# Side-chain choices in a minibinder against a YbhB/YbcL family protein

The target is a YbhB/YbcL family Raf kinase inhibitor-like protein: MNIQTDFSTIPDQYAKQAPEELKIDGTPILSFPFTVSGVSENALYLHWMFVDPDSIPVCGFQWNHWAAANVPIAALQSGSAASVSIPEDFSRKVELIAPEAMQGKNSEASALLGHKNPKITTGYVGPTPPDADHEYHLIVWATTEPLKKLSQGFWFNELEREIRDAQEAPERAEVFLVGRV

The starting design is a 93-residue minibinder: MDVDLEEMREYLRREVEDPEKAEELYEILLFVKGFADENPEHADIFDGLSFETLQAYLEFIYNLLQAHPGMSREEAVEKFVDQVRRLRAYGGI

Backbone model:
């Protein structure tokens, strides 16, 4: 299984340099598209995380930008059984495209940030690295069954635990994407 | 800091499983209110909090005190404030 993007550096519309109409309270909200190829024919669901470990020297912990769970592969297939395409703006379109899927709380939900707009505390929030270019990690899993112990607004550690517990050695792929300062 | 202390104490007793911890969180709340009232430059941190957000702040301070037996409540609150200031200064990650 492989992840494909048309970029190695995250385009401006998905990140810090996005125009204001693509931000809420200064936070980028337009999720980037990507494609997953070579998924086994028995897989029925995708799950993913988009995270920034380069934030650890900055603020003391990894910044969590996007998590999705129980995304049906059948909801994303259009004309090719070998390739699954996640469209641009999937994070805001999930109820339309894959209403049974769930999205996690991102790090904008941290209590230390105080009261935040609920529109930016779950789903995709784009890279806004404060100090230098950061390397962001997109991690995708494929499973044969849905994860059973998650609900909308789950935390990232709950997803990691559920994937580990649901299937031994699930299909996994990872890609590294640059977010510009 | 505008908080109904009796309502918050009752909230902590309901939400915190360990009654001894719940009362210690309330004692920390009393100290934090005094600290916040004496330091109005931190009103953006301490004013307008929901009970849920305030509980999270009290638990952060409690965990600092548990990890560092020689740390005073004043030092723990100051470290909490410093951490909040550092996190918010970035504007995003």
């Amino acid at each position: 299984m492989n992840i494909q993007t048309d970029f190695s550096t995250i385009p401006d519309q998905y990140a810090k340099q996005a125009p204001e109409e693509l931000k809420i309270d200064g936070t980028p909200i337009l999720s980037f598209p990507f494609t997953v190829s070579g998924v086994s024919e028995n897989a029925l669901y995708l799950h993913w995380m988009f995270v920034d470990p380069d934030s650890i020297p900055v603020c003391g912990f990894q910044w969590n930008h996007w998590a999705a769970a129980n995304v049906p592969i059948a909801a994303l297939q259009s004309g090719s059984a070998a390739s699954v395409s996640i469209p641009e703006d999937f994070s805001r379109k999930v109820e339309l495209i894959a209403p049974e899927a769930m999205q996690g709380k991102n790090s904008e939900a941290s209590a230390l940030l105080g009261h935040k707009n609920p529109k930016i505390t779950t789903g995709y929030v784009g890279p806004t690295p404060p100090d230098a270019d950061h390397e962001y990690h997109l991690i995708v899993w494929a499973t044969t069954e849905p994860l059973k112990k998650l609900s909308q607004g789950f935390w990232f550690n709950e997803l990691e635990r559920e994937i580990r517990d649901a299937q031994e050695a699930p299909e996994r792929a990872e890609v590294f994407l640059v977010g510009r300062v | 800091m505008d908080v109904d202390l009796e309502e918050m104490r009752e909230y902590l007793r309901r939400e915190v499983e360990d009654p001894e911890k719940a009362e210690e969180l309330y004692e920390i709340l009393l100290f934090v209110k005094g600290f916040a009232d004496e330091n109005p430059e931190h009103a953006d941190i301490f004013d307008g909090l929901s009970f849920e957000t305030l509980q999270a702040y009290l638990e952060f301070i409690y965990n600092l005190l548990q990890a560092h037996p020689g740390m005073s409540r004043e030092e723990a609150v100051e470290k909490f404030v410093d951490q909040v200031r550092r996190l918010r200064a970035y504007g995003g990650i």

All structures and binding effects described here are computed rather than measured.

The target site offers nonpolar surface at Val58, Cys59, Phe61, Trp63 and Pro130, and along a helical stretch containing Ala111, Leu112 and Leu113, with polar and charged residues nearby. The binder meets it mainly through helices 3 and 4. Each variant is made from the reference, the best design so far, and compared with it.

## 1. F80I and G92Y

Binding of the F80I, G92Y variant is predicted to be far weaker than that of the starting reference. Originally, binder Phe80 rests against target Leu112, and binder Gly92 grazes target Thr128 and Pro130. The variant cannot be placed reliably on the target, so contacts cannot tell us which substitution is responsible. Neither is kept.

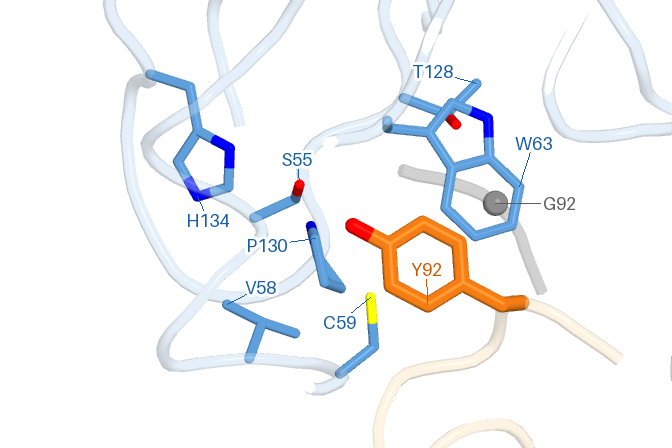
G92Y near target Trp63, Thr128 and Pro130, with the old side chain gray, the new one orange and target residues blue. Each close-up shows one of several predicted models, with close polar atoms joined by dashes; the text goes by what most predictions agree on, which may be fewer bonds.

## 2. F60E and G92P

Compared with the reference, the binder carrying F60E and G92P shows a large predicted loss of affinity. Again, no dependable binding arrangement emerges. Glutamate puts a charge where binder Phe60 meets target Leu112, and proline restricts the binder's terminal loop. Either could be costly, and both are dropped.

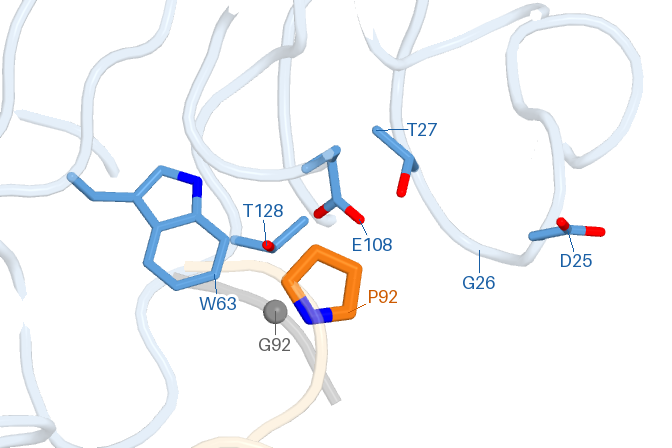
G92P beside target Thr27, Trp63, Glu108 and Thr128.

## 3. I93Q

Under I93Q, interaction with the target is expected to be about unchanged. Binder Ile93 lies against target Ser55, Cys59 and Trp63, whereas glutamine touches target Gly26 and hydrogen-bonds to the Asp25 backbone. The binder shifts, making some contacts and breaking others, which may balance out. The reference keeps isoleucine.

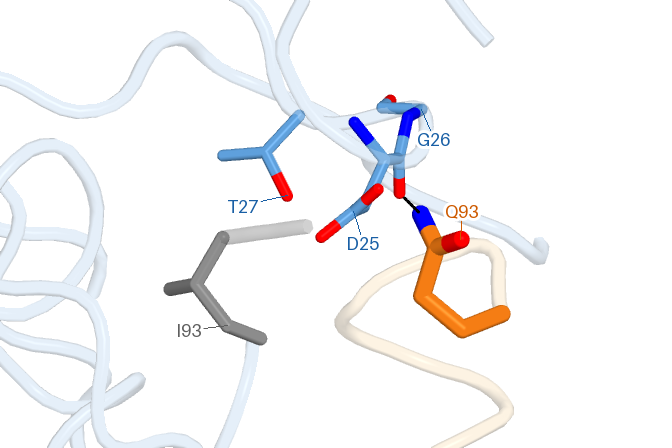
I93Q near target Asp25, Gly26 and Thr27, with the old binder laid onto the new pose.

## 4. Y90M

The Y90M variant is predicted to bind more strongly than the reference. In binder helix 4, Tyr90 contacts target Val58, Cys59 and Pro130. Methionine gives up a hydrogen bond to the Val58 backbone but also reaches target Ser55, Trp63 and His134, while its own backbone bonds to target Thr128. A flexible nonpolar chain probably fits this pocket better than a rigid ring.

The binder also shifts, losing its Tyr57 contacts with target Ala111, while its Gln83 and Arg86 hydrogen-bond to the target backbone at Cys59 and Val58. Y90M is carried forward.

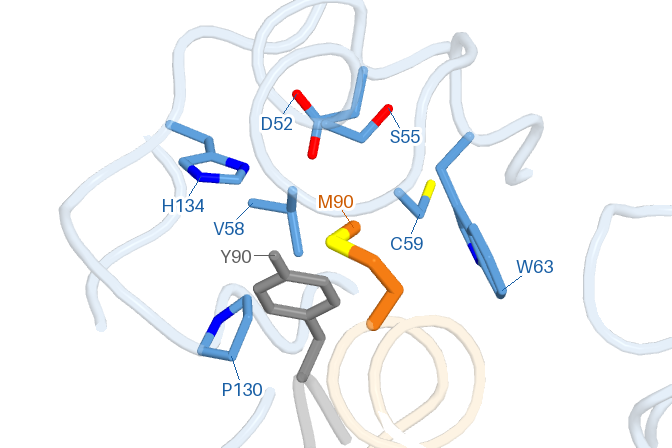
Y90M among target Ser55, Val58, Trp63 and His134, with the old binder laid onto the new pose.

## 5. F60Y

Relative to the reference, F60Y brings essentially no change in predicted affinity. Either ring on binder helix 3 sits against target Leu112, so the hydroxyl appears tolerated without adding much. The reference is unchanged.

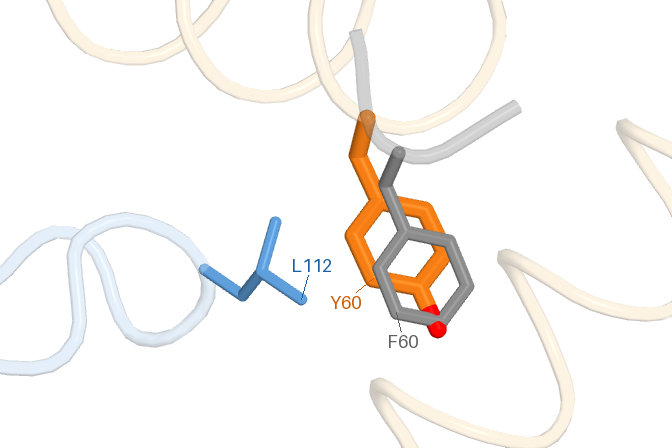
F60Y beside target Leu112.

## 6. G91S

With G91S, interaction with the target is predicted to be favoured. Binder Gly91, at the end of helix 4, only skims the surface. Serine hydrogen-bonds to target Glu108 and contacts Leu113, and binder Ala56 now meets target Ala111. A small hydroxyl donor seems well matched to the Glu108 carboxylate. G91S joins the reference.

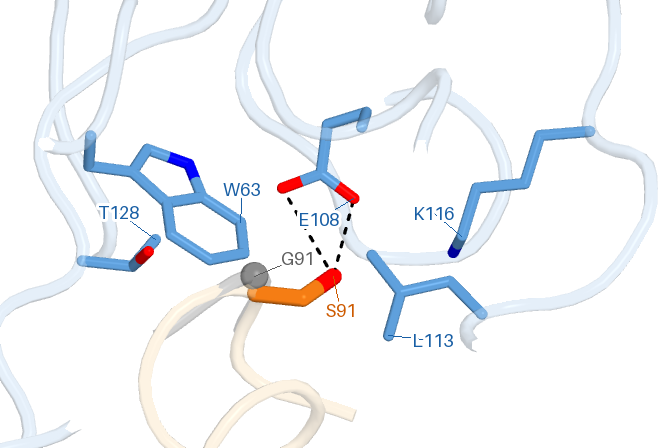
G91S near target Trp63, Glu108 and Leu113.

## 7. M90L

Modelled binding of the M90L variant is weaker than that of the reference. Leucine retains most contacts of binder Met90 but misses target His134. Its shorter, branched chain presumably fills the pocket less well, suggesting that shape matters alongside hydrophobicity. Methionine stays.

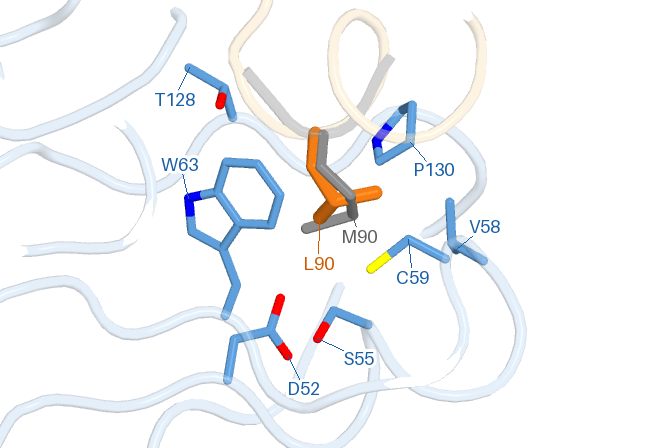
M90L among target Ser55, Val58, Trp63 and Pro130.

## 8. L87A

Against the reference, the binder carrying L87A loses predicted affinity. Binder Leu87, in helix 4, spans target Phe61, Trp63, Leu112 and Leu113, while alanine reaches only Trp63 and Leu112. A methyl group probably leaves too much of this hydrophobic patch uncovered, and leucine is retained.

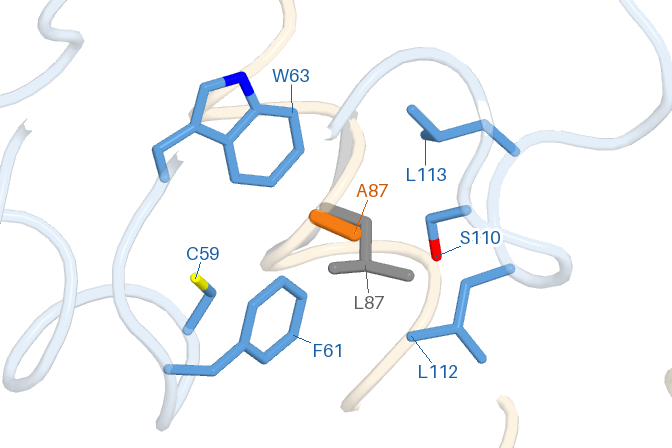
L87A facing target Phe61, Trp63, Leu112 and Leu113.

## 9. G92Q

Under G92Q, the interaction is expected to be disfavoured. Glutamine makes fuller contact with target Thr128 than binder Gly92 does, so the contacts do not explain the loss. The loop may need a backbone shape that glycine adopts more easily. Glycine remains.

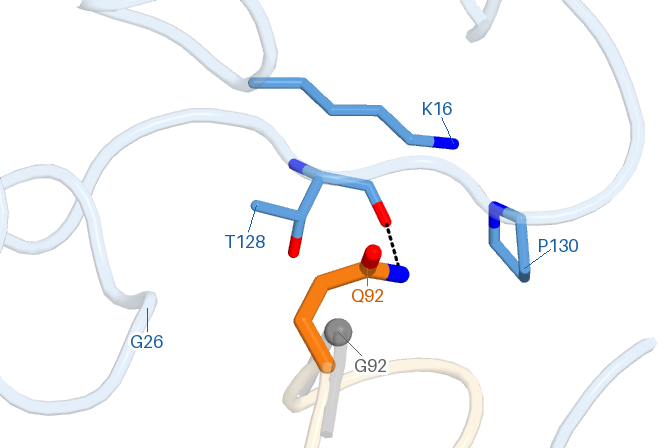
G92Q near target Gly26, Thr128 and Pro130.

## 10. A56L and L87V

The A56L, L87V variant is computed to bind more weakly than the reference. Binder Ala56 sits against target Ala111, which the larger leucine only brushes. Binder Val87 keeps the partners of Leu87, though its shorter chain may fit them less snugly. The effects cannot be separated, and neither substitution is kept.

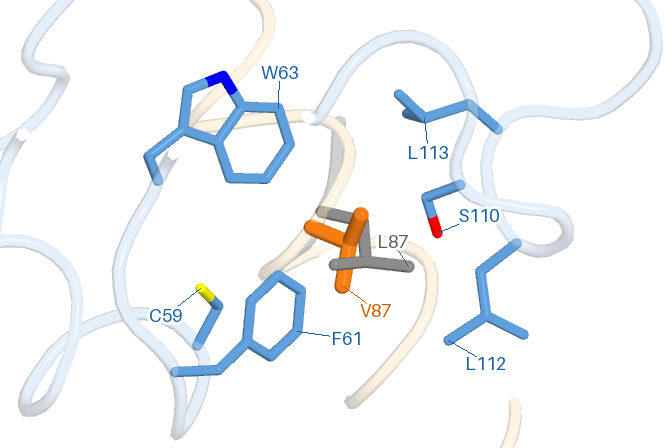
L87V facing target Phe61, Trp63, Leu112 and Leu113.

## 11. S50D

Compared with the reference, the binder carrying S50D gains predicted affinity. Ser50, in a binder loop, has no lasting target contact, whereas aspartate forms a salt bridge with target Lys116. Pairing these opposite charges likely extends the interface beyond its nonpolar centre. S50D is carried forward.

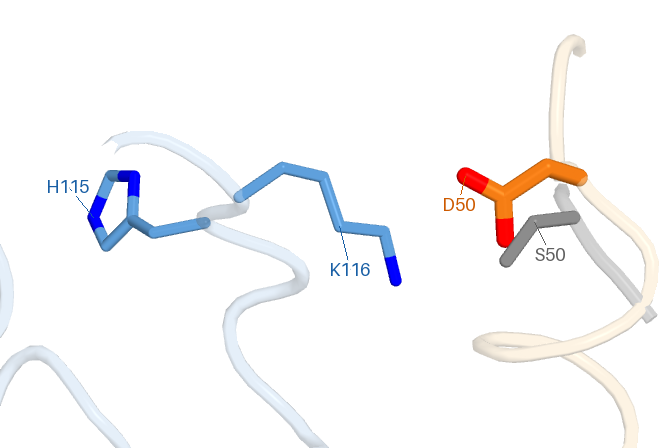
S50D beside target His115 and Lys116.

## 12. Y57L

With Y57L, the modelled interaction is disfavoured. Binder Tyr57, in helix 3, leans on target Leu112, which leucine scarcely reaches. Binder Phe80 regains contact with Leu112, but apparently this cannot make up for the missing ring. Tyrosine stays.

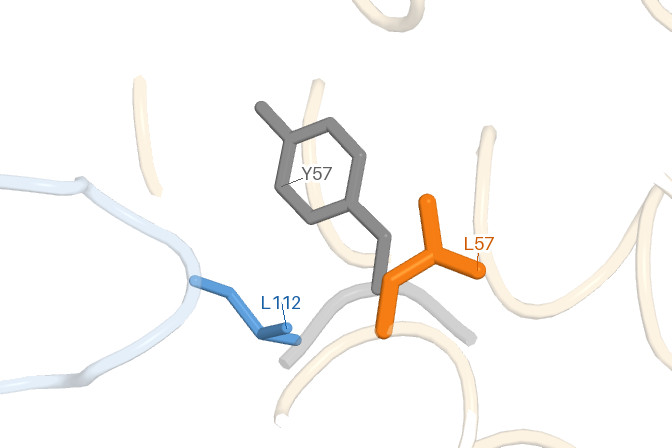
Y57L beside target Leu112.

## 13. M90Y and S91I

Predicted binding of the M90Y, S91I variant is far weaker than that of the reference. Binder Tyr90 hydrogen-bonds to target Asp52 and His65 but loses methionine's contacts with Cys59, Pro130 and His134. Binder Ile91 replaces the hydrogen bond to target Glu108 with a nonpolar contact, and binder Arg86 lets go of target Val58. Both substitutions may contribute, and both are discarded.

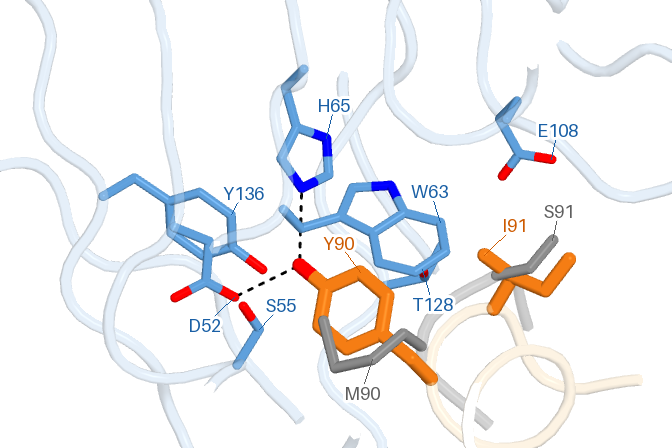
M90Y and S91I near target Asp52, Trp63, His65 and Glu108.

## 14. G92Y

Relative to the reference, G92Y alone causes a large loss of predicted affinity. Binder Gly92 lightly touches target Thr128, and tyrosine merely grazes target Asp25 and Gly26. Binder Ser91 loses contact with target Leu113, but other contacts form, leaving the size of the loss unexplained. As with glutamine, the loop may be strained. Glycine is kept.

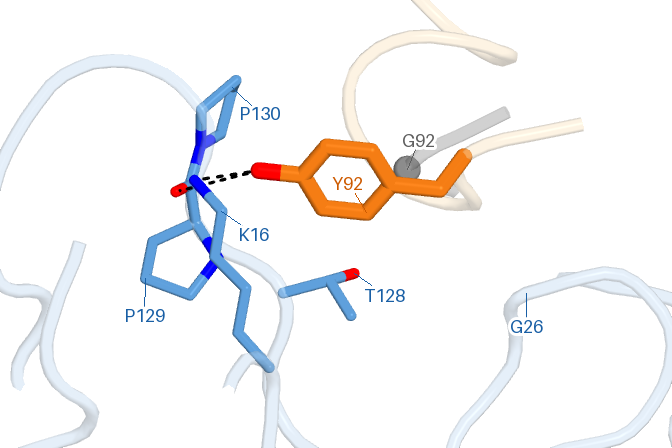
G92Y near target Gly26, Thr128 and Pro130.

## 15. S91G

Under S91G, the interaction is predicted to be strongly disfavoured. Returning binder position 91 to glycine removes the hydrogen bond to target Glu108 and the contact with Leu113. This supports the inference that serine anchors the end of helix 4, and it stays.

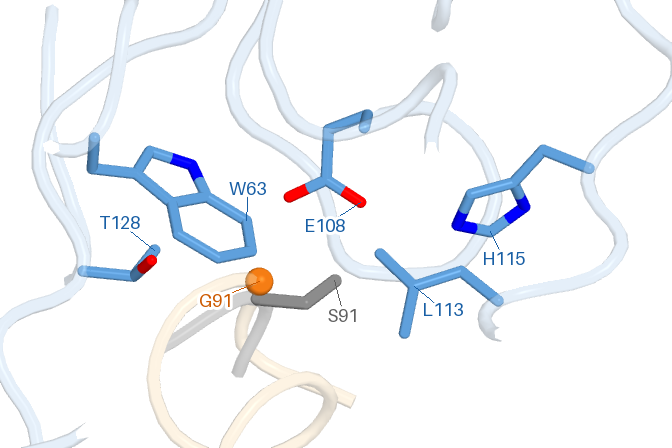
S91G near target Trp63, Glu108 and Leu113.

## 16. F60Y and F80L

The F60Y, F80L variant is predicted to bind more strongly than the reference. Binder Tyr60 preserves the ring contact with target Leu112, and binder Leu80 settles against that same residue, which Phe80 hardly touches. Binder Thr53 also meets target Gly114. Since F60Y alone is neutral in an earlier reference, F80L is the likelier contributor, although it is not tested alone. Both are kept.

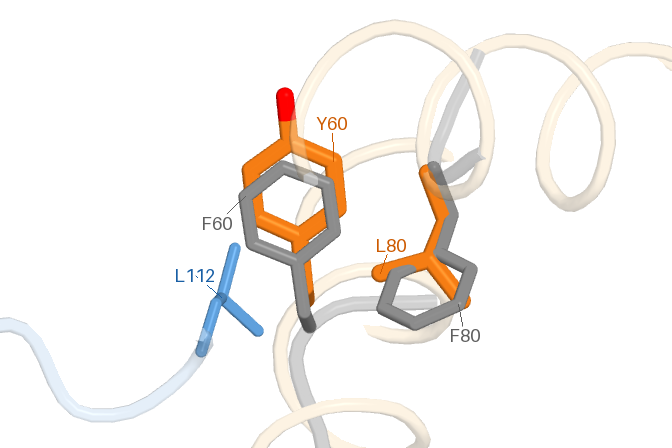
F60Y and F80L around target Leu112.

## What this target wants from a binder

The best design combines S50D, F60Y, F80L, Y90M and G91S, and its predicted binding is far stronger than that of the start.

Its sequence is: MDVDLEEMREYLRREVEDPEKAEELYEILLFVKGFADENPEHADIFDGLDFETLQAYLEYIYNLLQAHPGMSREEAVEKLVDQVRRLRAMSGI

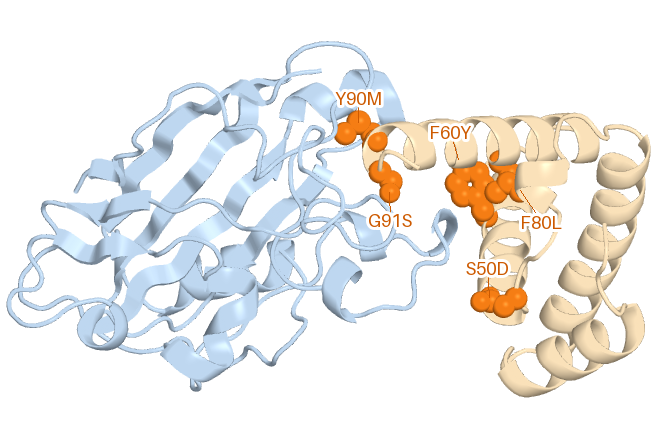
The final complex, with the target pale blue, the binder pale orange and side chains that differ from the start as orange spheres.

The predictions favour a nonpolar centre on binder helix 4, with a long, flexible Met90 reaching target His134 and Leu87 covering target Phe61, Trp63, Leu112 and Leu113. They also favour surrounding target Leu112 with binder Tyr57, either phenylalanine or tyrosine at 60, and probably leucine at 80. Around this centre they reward matched polar groups: binder Ser91 for target Glu108, and binder Asp50, alongside Glu52, for target Lys116. Binder position 93 accepts isoleucine or glutamine, at least in the starting design.

The predictions argue against smaller side chains at binder positions 57 and 87, leucine or tyrosine at 90, removing the hydroxyl at 91, and replacing Gly92 with a larger residue.